Designing a minibinder against endoribonuclease YbeY

The starting design was a minibinder of 63 residues: MSAREQLRAILDLARSKGVPAIALSPDVILIRVREGGRYRFIRIRVEGDRLRVRISRRPVRER

Its target was endoribonuclease YbeY from an Actinomycetes bacterium: MTVELVNRSGALIPENEIVSLIDFGIGYMELNPECEISMSFVDVQEMEELHIKWMQEDGPTDVLSFPMDMPEKKGDVVTLGDIVISPAVAAKQALDAGHSTEHEMYILVTHGLLHILGYDHADKDEEKIMFALQEKIVEEWKNK

Modelled complex:
Amino acid sequence: MTVELVNRSGALIPENEIVSLIDFGIGYMELNPECEISMSFVDVQEMEELHIKWMQEDGPTDVLSFPMDMPEKKGDVVTLGDIVISPAVAAKQALDAGHSTEHEMYILVTHGLLHILGYDHADKDEEKIMFALQEKIVEEWKNK
Amino acid sequence: MSAREQLRAILDLARSKGVPAIALSPDVILIRVREGGRYRFIRIRVEGDRLRVRISRRPVRER
């Protein structure tokens, strides 16, 4: 199993779909399907604590990504890293955006995966590339 | 002492020393470490009856 998922948020999340999406994203990015990644879903209080401890910023955030290893050769099996998500923050963002909480979580999970893989949105060119990939992965996963 | 009990002891020790540390699951913890003027993290994972320890090469990311 390439995806470990732990939900301690107290919220109902689409676990099977999220695992399926990450497995799809790993394949889409041409990584070995045995590469490992972990997902943790946490409540608002825990996310606030993480955000302060690791980013020195107050308040909760939607996603934190902890990149570990990158494959050095095609076919390498590595631990890619860890993604931590707040479903409560996702729900608020989904409401503001006018779409479902589930859709917002698909976006955030994929966003976290791309950060793990070294994508960023520090400038407009990087942002365009990363967000285009993010949208494409989710769209193609939904149409598979 | 089982690998999980060892993992918990490491987490508790880091916290007692004021070292930022989190449990991602019963089997995985992260510990923030300082290297020069920069922060990295150590990932410790239960693998069977042993612990696997890795140190990050890249920083934590948000949003």

All structures here were computed, and each change in binding reflects how a model judged the variant's predicted interface, with nothing measured.

The binder laid its strands against the target, with I22, L30, F41 and V60 gathered around the target's aromatic pair, W54 and F66. Binder R43, R45 and R54 formed salt bridges to target D82, E36 and D69, respectively. The binder's tail ran along a target strand, where R61 and R63 made backbone-to-backbone hydrogen bonds with target S65 and V63. Each step was made on the current lead, meaning the best design up to that point.

Step 1. L24E+R32I replaced a leucine that lay against target D82 and bonded to R8 through its backbone, and an arginine that touched target W54 and the backbone of K53. The variant was predicted to underperform the starting design, which remained the current lead. The model could not place it reliably. Glutamate beside target D82 may have been repelled, and isoleucine cannot supply arginine's side-chain hydrogen bond, so either could have contributed.

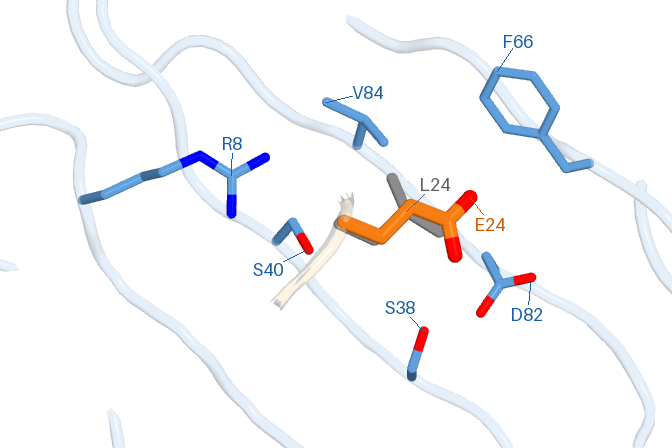
L24E overlaid on the earlier pose near target R8, S40 and D82, with the old side chain gray, the new one orange and target residues blue. Throughout, dashed lines are the polar contacts of just the one model drawn; the text counts only contacts that most of the models share.

Step 2. P20A+I22V changed a proline that grazed target K53 and W54, and an isoleucine resting on target L50, W54 and F66. The prediction placed the pair above the current lead, and both replacements were kept. A20 settled against target K53, while V22 held L50 and W54 but left F66. Binder R45 and R63 gained salt bridges to target E4 and D62. Smaller side chains may have let the whole binder seat more comfortably.

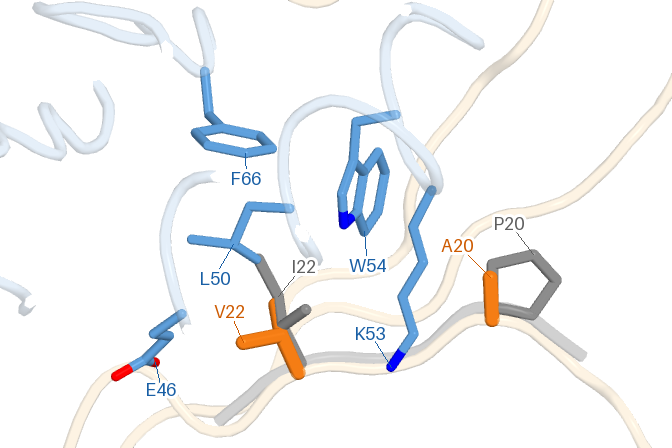
P20A+I22V beside target L50, K53, W54 and F66.

Step 3. A21V+L24I altered an alanine in marginal contact with target K53, and the leucine on target D82, whose backbone now bonded to target R8 and S40. Compared with the current lead, this binder showed a large gain in predicted affinity and took its place. V21 only brushed target L50 and W54, and I24 retained D82 and S40. Elsewhere, binder A20 reached target W54, L30 reached target D82, and S56 bonded to the backbone of target P67, although contacts with target Q56 and M68 were lost. Valine and isoleucine branch close to the backbone and suit strands, so they may have steadied this one.

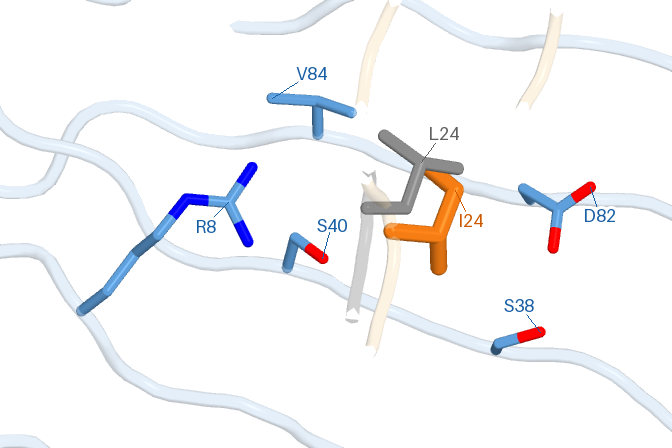
L24I among target R8, S38, S40, D82 and V84.

Step 4. I31V+F41Y involved an isoleucine that scarcely met target W54 and a phenylalanine nestled against target W54, F66 and P67. For predicted binding, the pair was essentially inconsequential and was dropped. V31 stayed peripheral. Y41 added contact with target M68 and a hydrogen bond to the P67 backbone, but binder S56 lost those same interactions, suggesting an even trade.

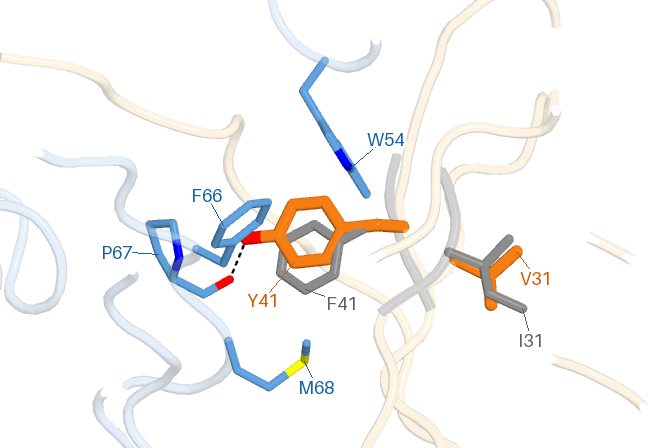
I31V+F41Y with target W54, F66, P67 and M68.

Step 5. I24N+R54S removed the isoleucine at target S40 and D82, along with an arginine that touched target M68 and paired with D69. The binder was predicted to underperform the current lead by a wide margin and was set aside. No dependable pose emerged. Asparagine favors strands less than isoleucine does, and serine cannot form a salt bridge, so two supports may have weakened together.

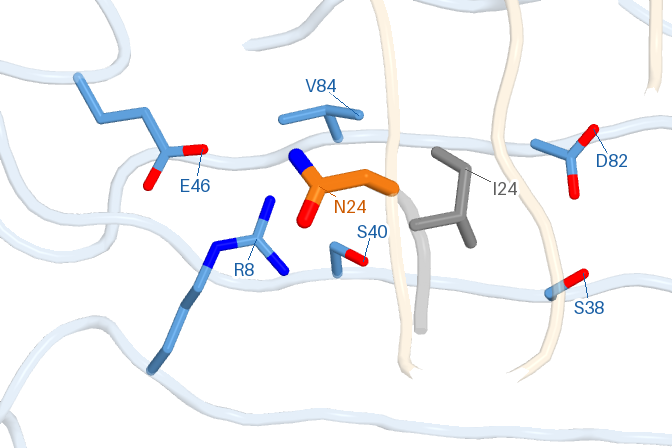
I24N overlaid on the earlier pose near target R8, S40 and D82.

Step 6. S25H+R32Q exchanged a serine hydrogen-bonded to target E4 and the arginine spanning target K53 and W54. Modelling put the variant below the current lead, which stood. H25 kept the bond and added packing against target E4 and V6. Q32 still touched target W54 but lost the K53 backbone bond, while binder R45 switched from target E36 to E4 and R43 stopped packing against target D82. These losses may have outweighed the histidine's extra contact.

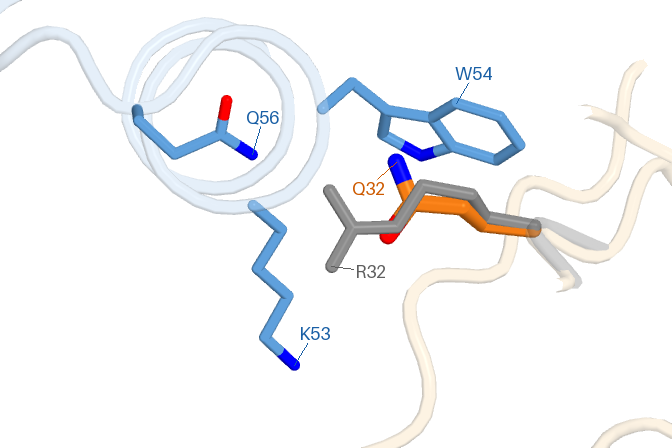
R32Q near target K53, W54 and Q56.

Step 7. L30M+R43Q changed a leucine seated on target W54, F66 and D82, and the arginine paired with that same D82. Relative to the current lead, the variant showed a large loss of predicted affinity and was discarded. Its placement was too uncertain to read contacts from. A more flexible side chain at the aromatic patch and the removal of the aspartate's charged partner were both plausible causes.

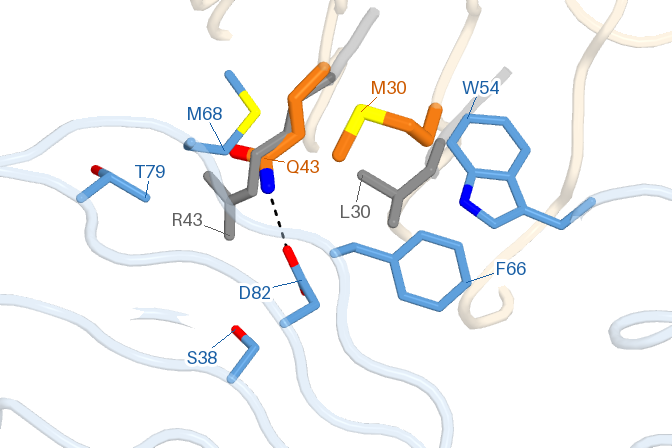
L30M+R43Q with target W54, F66, M68 and D82.

Step 8. R32Q+R61K replaced the arginine at target K53 and W54, and a tail arginine that bonded to target S65, leaned on H115 and paired with D120. For predicted binding, the combination was harmful and was not kept. Both new residues preserved their predecessors' contacts, so those did not explain the result. Small shifts may have mattered: despite gains elsewhere, binder V22 left target W54, and S56 left target P67 and M68.

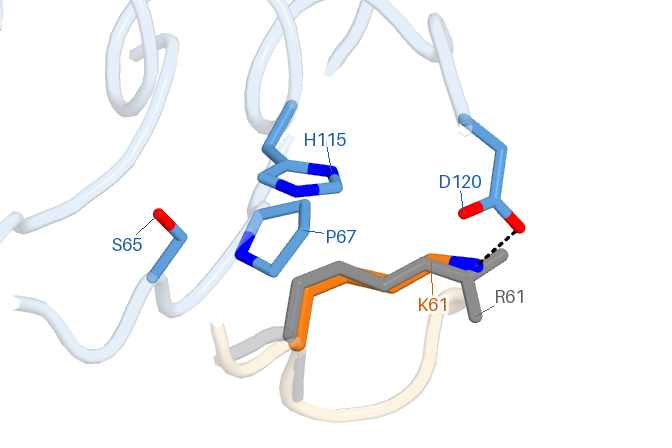
R61K beside target S65, P67, H115 and D120.

Step 9. A23L+V60Y enlarged an alanine whose backbone bonded to target R8 and a valine tucked among target W54, M55 and F66. This binder was predicted to fall far short of the current lead and went no further. The model found no trustworthy arrangement for it. Tyrosine may have been too bulky for the valine's niche, though crowding by the leucine could not be excluded.

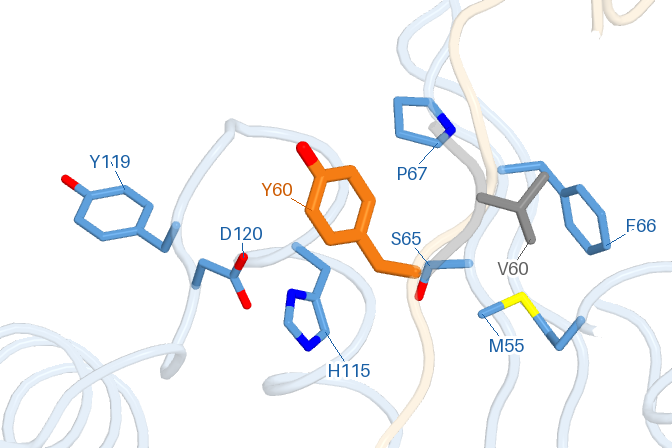
V60Y near target M55, F66, P67 and H115.

Step 10. R54S+E62T shortened the arginine at target M68 and D69, and a glutamate that bonded to target H51 and T61, touched M55 and sat near the like-charged E57. The calculation ranked the pair far below the current lead, and it was dropped. T62 lost target H51 but gained a bond to the V63 backbone. S54 hardly reached target M68 and lost the D69 salt bridge. Both variants carrying R54S had fallen sharply, which pointed to that bridge without isolating it.

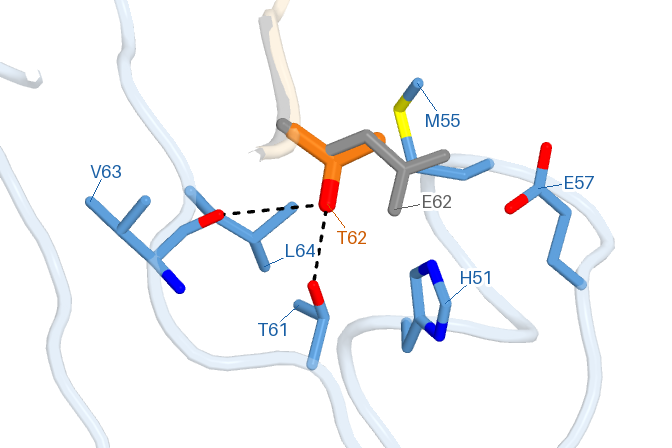
E62T among target H51, M55, E57, T61 and V63.

Step 11. R54K+R61Y replaced the arginine at target M68 and D69, and the one at target S65, H115 and D120. Against the current lead, the variant showed a gain in predicted affinity, and both replacements were carried forward. K54 preserved the bridge to target D69. Y61 gave up the bridge to target D120, kept the S65 bond and lay against both P67 and H115. Binder F41 and R63 also regained target M68 and D62. Aromatic rings often sit well against proline and histidine, which may have repaid the lost charge pair.

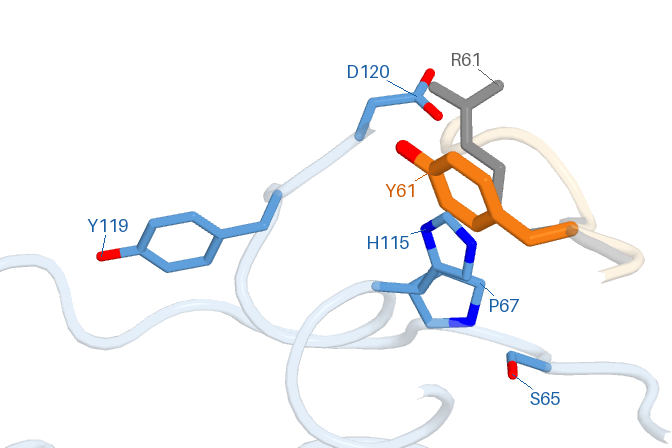
R61Y beside target S65, P67, H115 and D120.

Step 12. F41Y+Y61K changed the phenylalanine on target W54, F66, P67 and M68, and the tyrosine at target S65, P67 and H115. The effect on predicted binding was very harmful, so the current lead stayed. Y41 lost target M68, K61 made no lasting contact, and binder R63 lost its bridges to target D62 and E104. Since F41Y had appeared tolerable in step 4, a tail loosened by Y61K seemed the likelier cause.

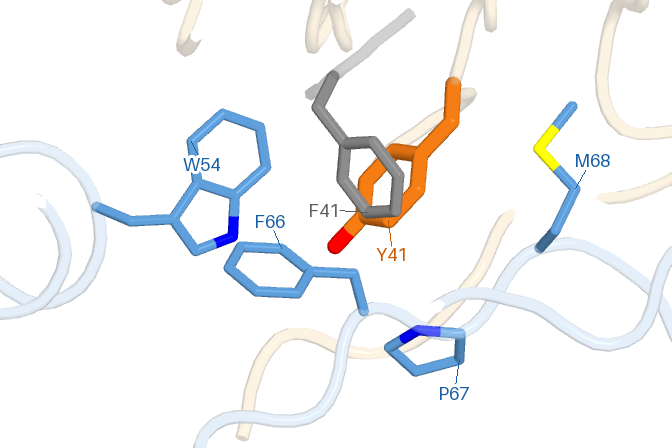
F41Y with target W54, F66, P67 and M68.

Step 13. V28I+F41Y altered a valine just within reach of target D82 and the same phenylalanine on the aromatic patch. The binder was predicted to roughly match the current lead and was not adopted. I28 made only glancing contacts, while Y41 kept the ring's packing and bonded to the backbone of target P67. Again the extra hydrogen bond brought no evident benefit, perhaps because a hydroxyl must give up water to make it.

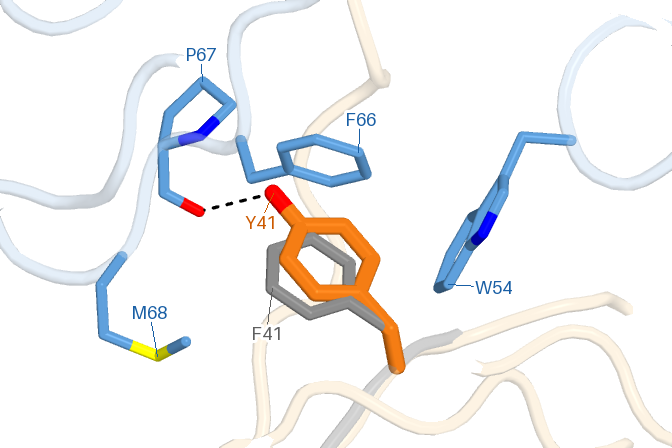
F41Y against target W54, F66, P67 and M68.

Step 14. R32Q+Y61K exchanged the arginine at target K53 and W54 and the tyrosine resting on target P67 and H115. The prediction put this variant far below the current lead, which was retained. Q32 kept both contacts. K61 held target S65 and H115 and paired with D120, but did not cover P67. Binder V22 also left target W54, and S56 lost its bond to target P67. The salt bridge apparently could not substitute for the ring, although Q32 may have shared responsibility.

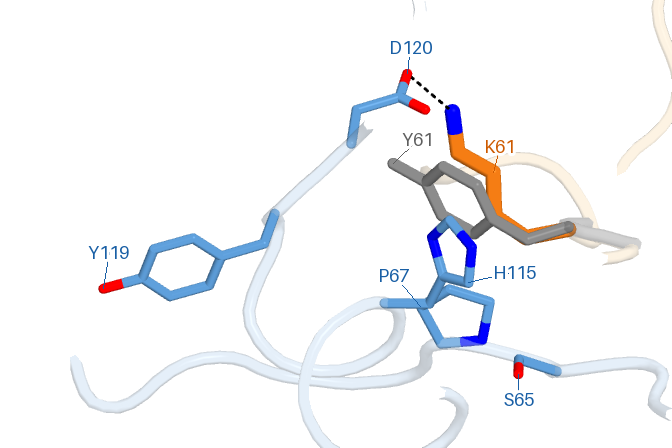
Y61K near target S65, P67, H115 and D120.

Step 15. Y61K+E62A replaced that tyrosine again, together with the glutamate that bonded to target H51 and touched M55 near E57. Compared with the current lead, the binder lost predicted affinity and was set aside. K61 again traded target P67 for D120, A62 kept only target M55, and binder R63 lost its bridges to target D62 and E104. Relief of repulsion from target E57 might explain why this decline was milder than the previous one.

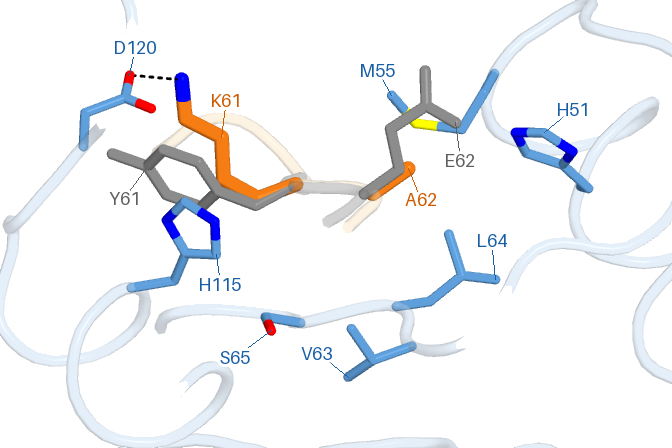
Y61K+E62A with target H51, M55, S65, H115 and D120.

Step 16. V28I+Y61K changed the valine skimming target D82 and the tyrosine at target S65, P67 and H115. For predicted binding, the pair was strongly detrimental and was not kept. I28 remained marginal, K61 had no stable partner, and the binder shifted, with A20 leaving target K53 and W54 and A23 losing target R8. V28I had seemed harmless in step 13, so removal of the tyrosine was the more probable cause.

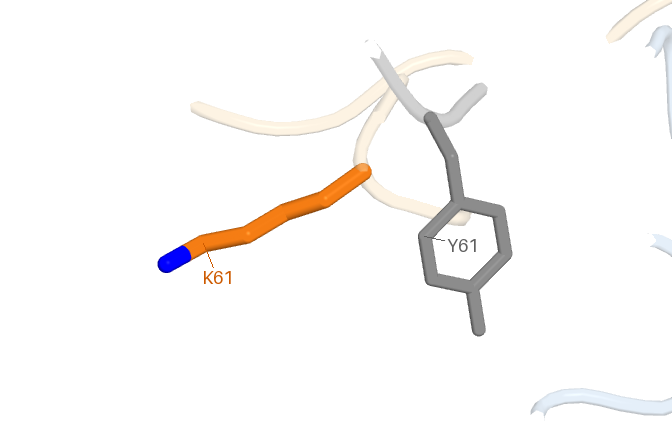
Y61K, with the earlier binder overlaid on the variant's pose.

The best design came from step 11 and carried P20A+A21V+I22V+L24I+R54K+R61Y. Its interface was modelled with confidence, and it was predicted to bind far better than the start.

Its sequence was: MSAREQLRAILDLARSKGVAVVAISPDVILIRVREGGRYRFIRIRVEGDRLRVKISRRPVYER

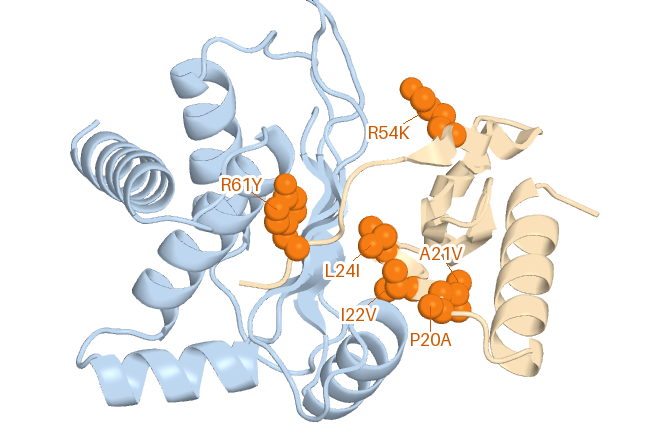
The whole final complex, with the target pale blue, the binder pale orange and side chains that differ from the start as orange spheres.

Because replacements came in pairs, the preferences of single positions remained inferences. The predictions favored compact nonpolar residues in and just before the binder's first strand (A20, V21, V22 and I24), with binder L30, F41 and V60 covering target W54 and F66. Tyrosine at binder position 41 offered no clear advantage. Around this patch, they favored binder R32 at target K53 and W54, and positive charges at positions 43 and 54 facing target D82 and D69. In the tail, they favored backbone pairing with target V63 and S65, and a tyrosine ring at position 61 against target P67 and H115.

The predictions disfavored every variant with lysine at binder position 61, a polar or acidic residue at 24, a replacement for R32, or a neutral residue at 43 or 54, as well as the one that added bulk at 23 and 60. Overall, they favored snug packing and preserved charge pairs with target D82 and D69 over simply adding hydrogen bonds.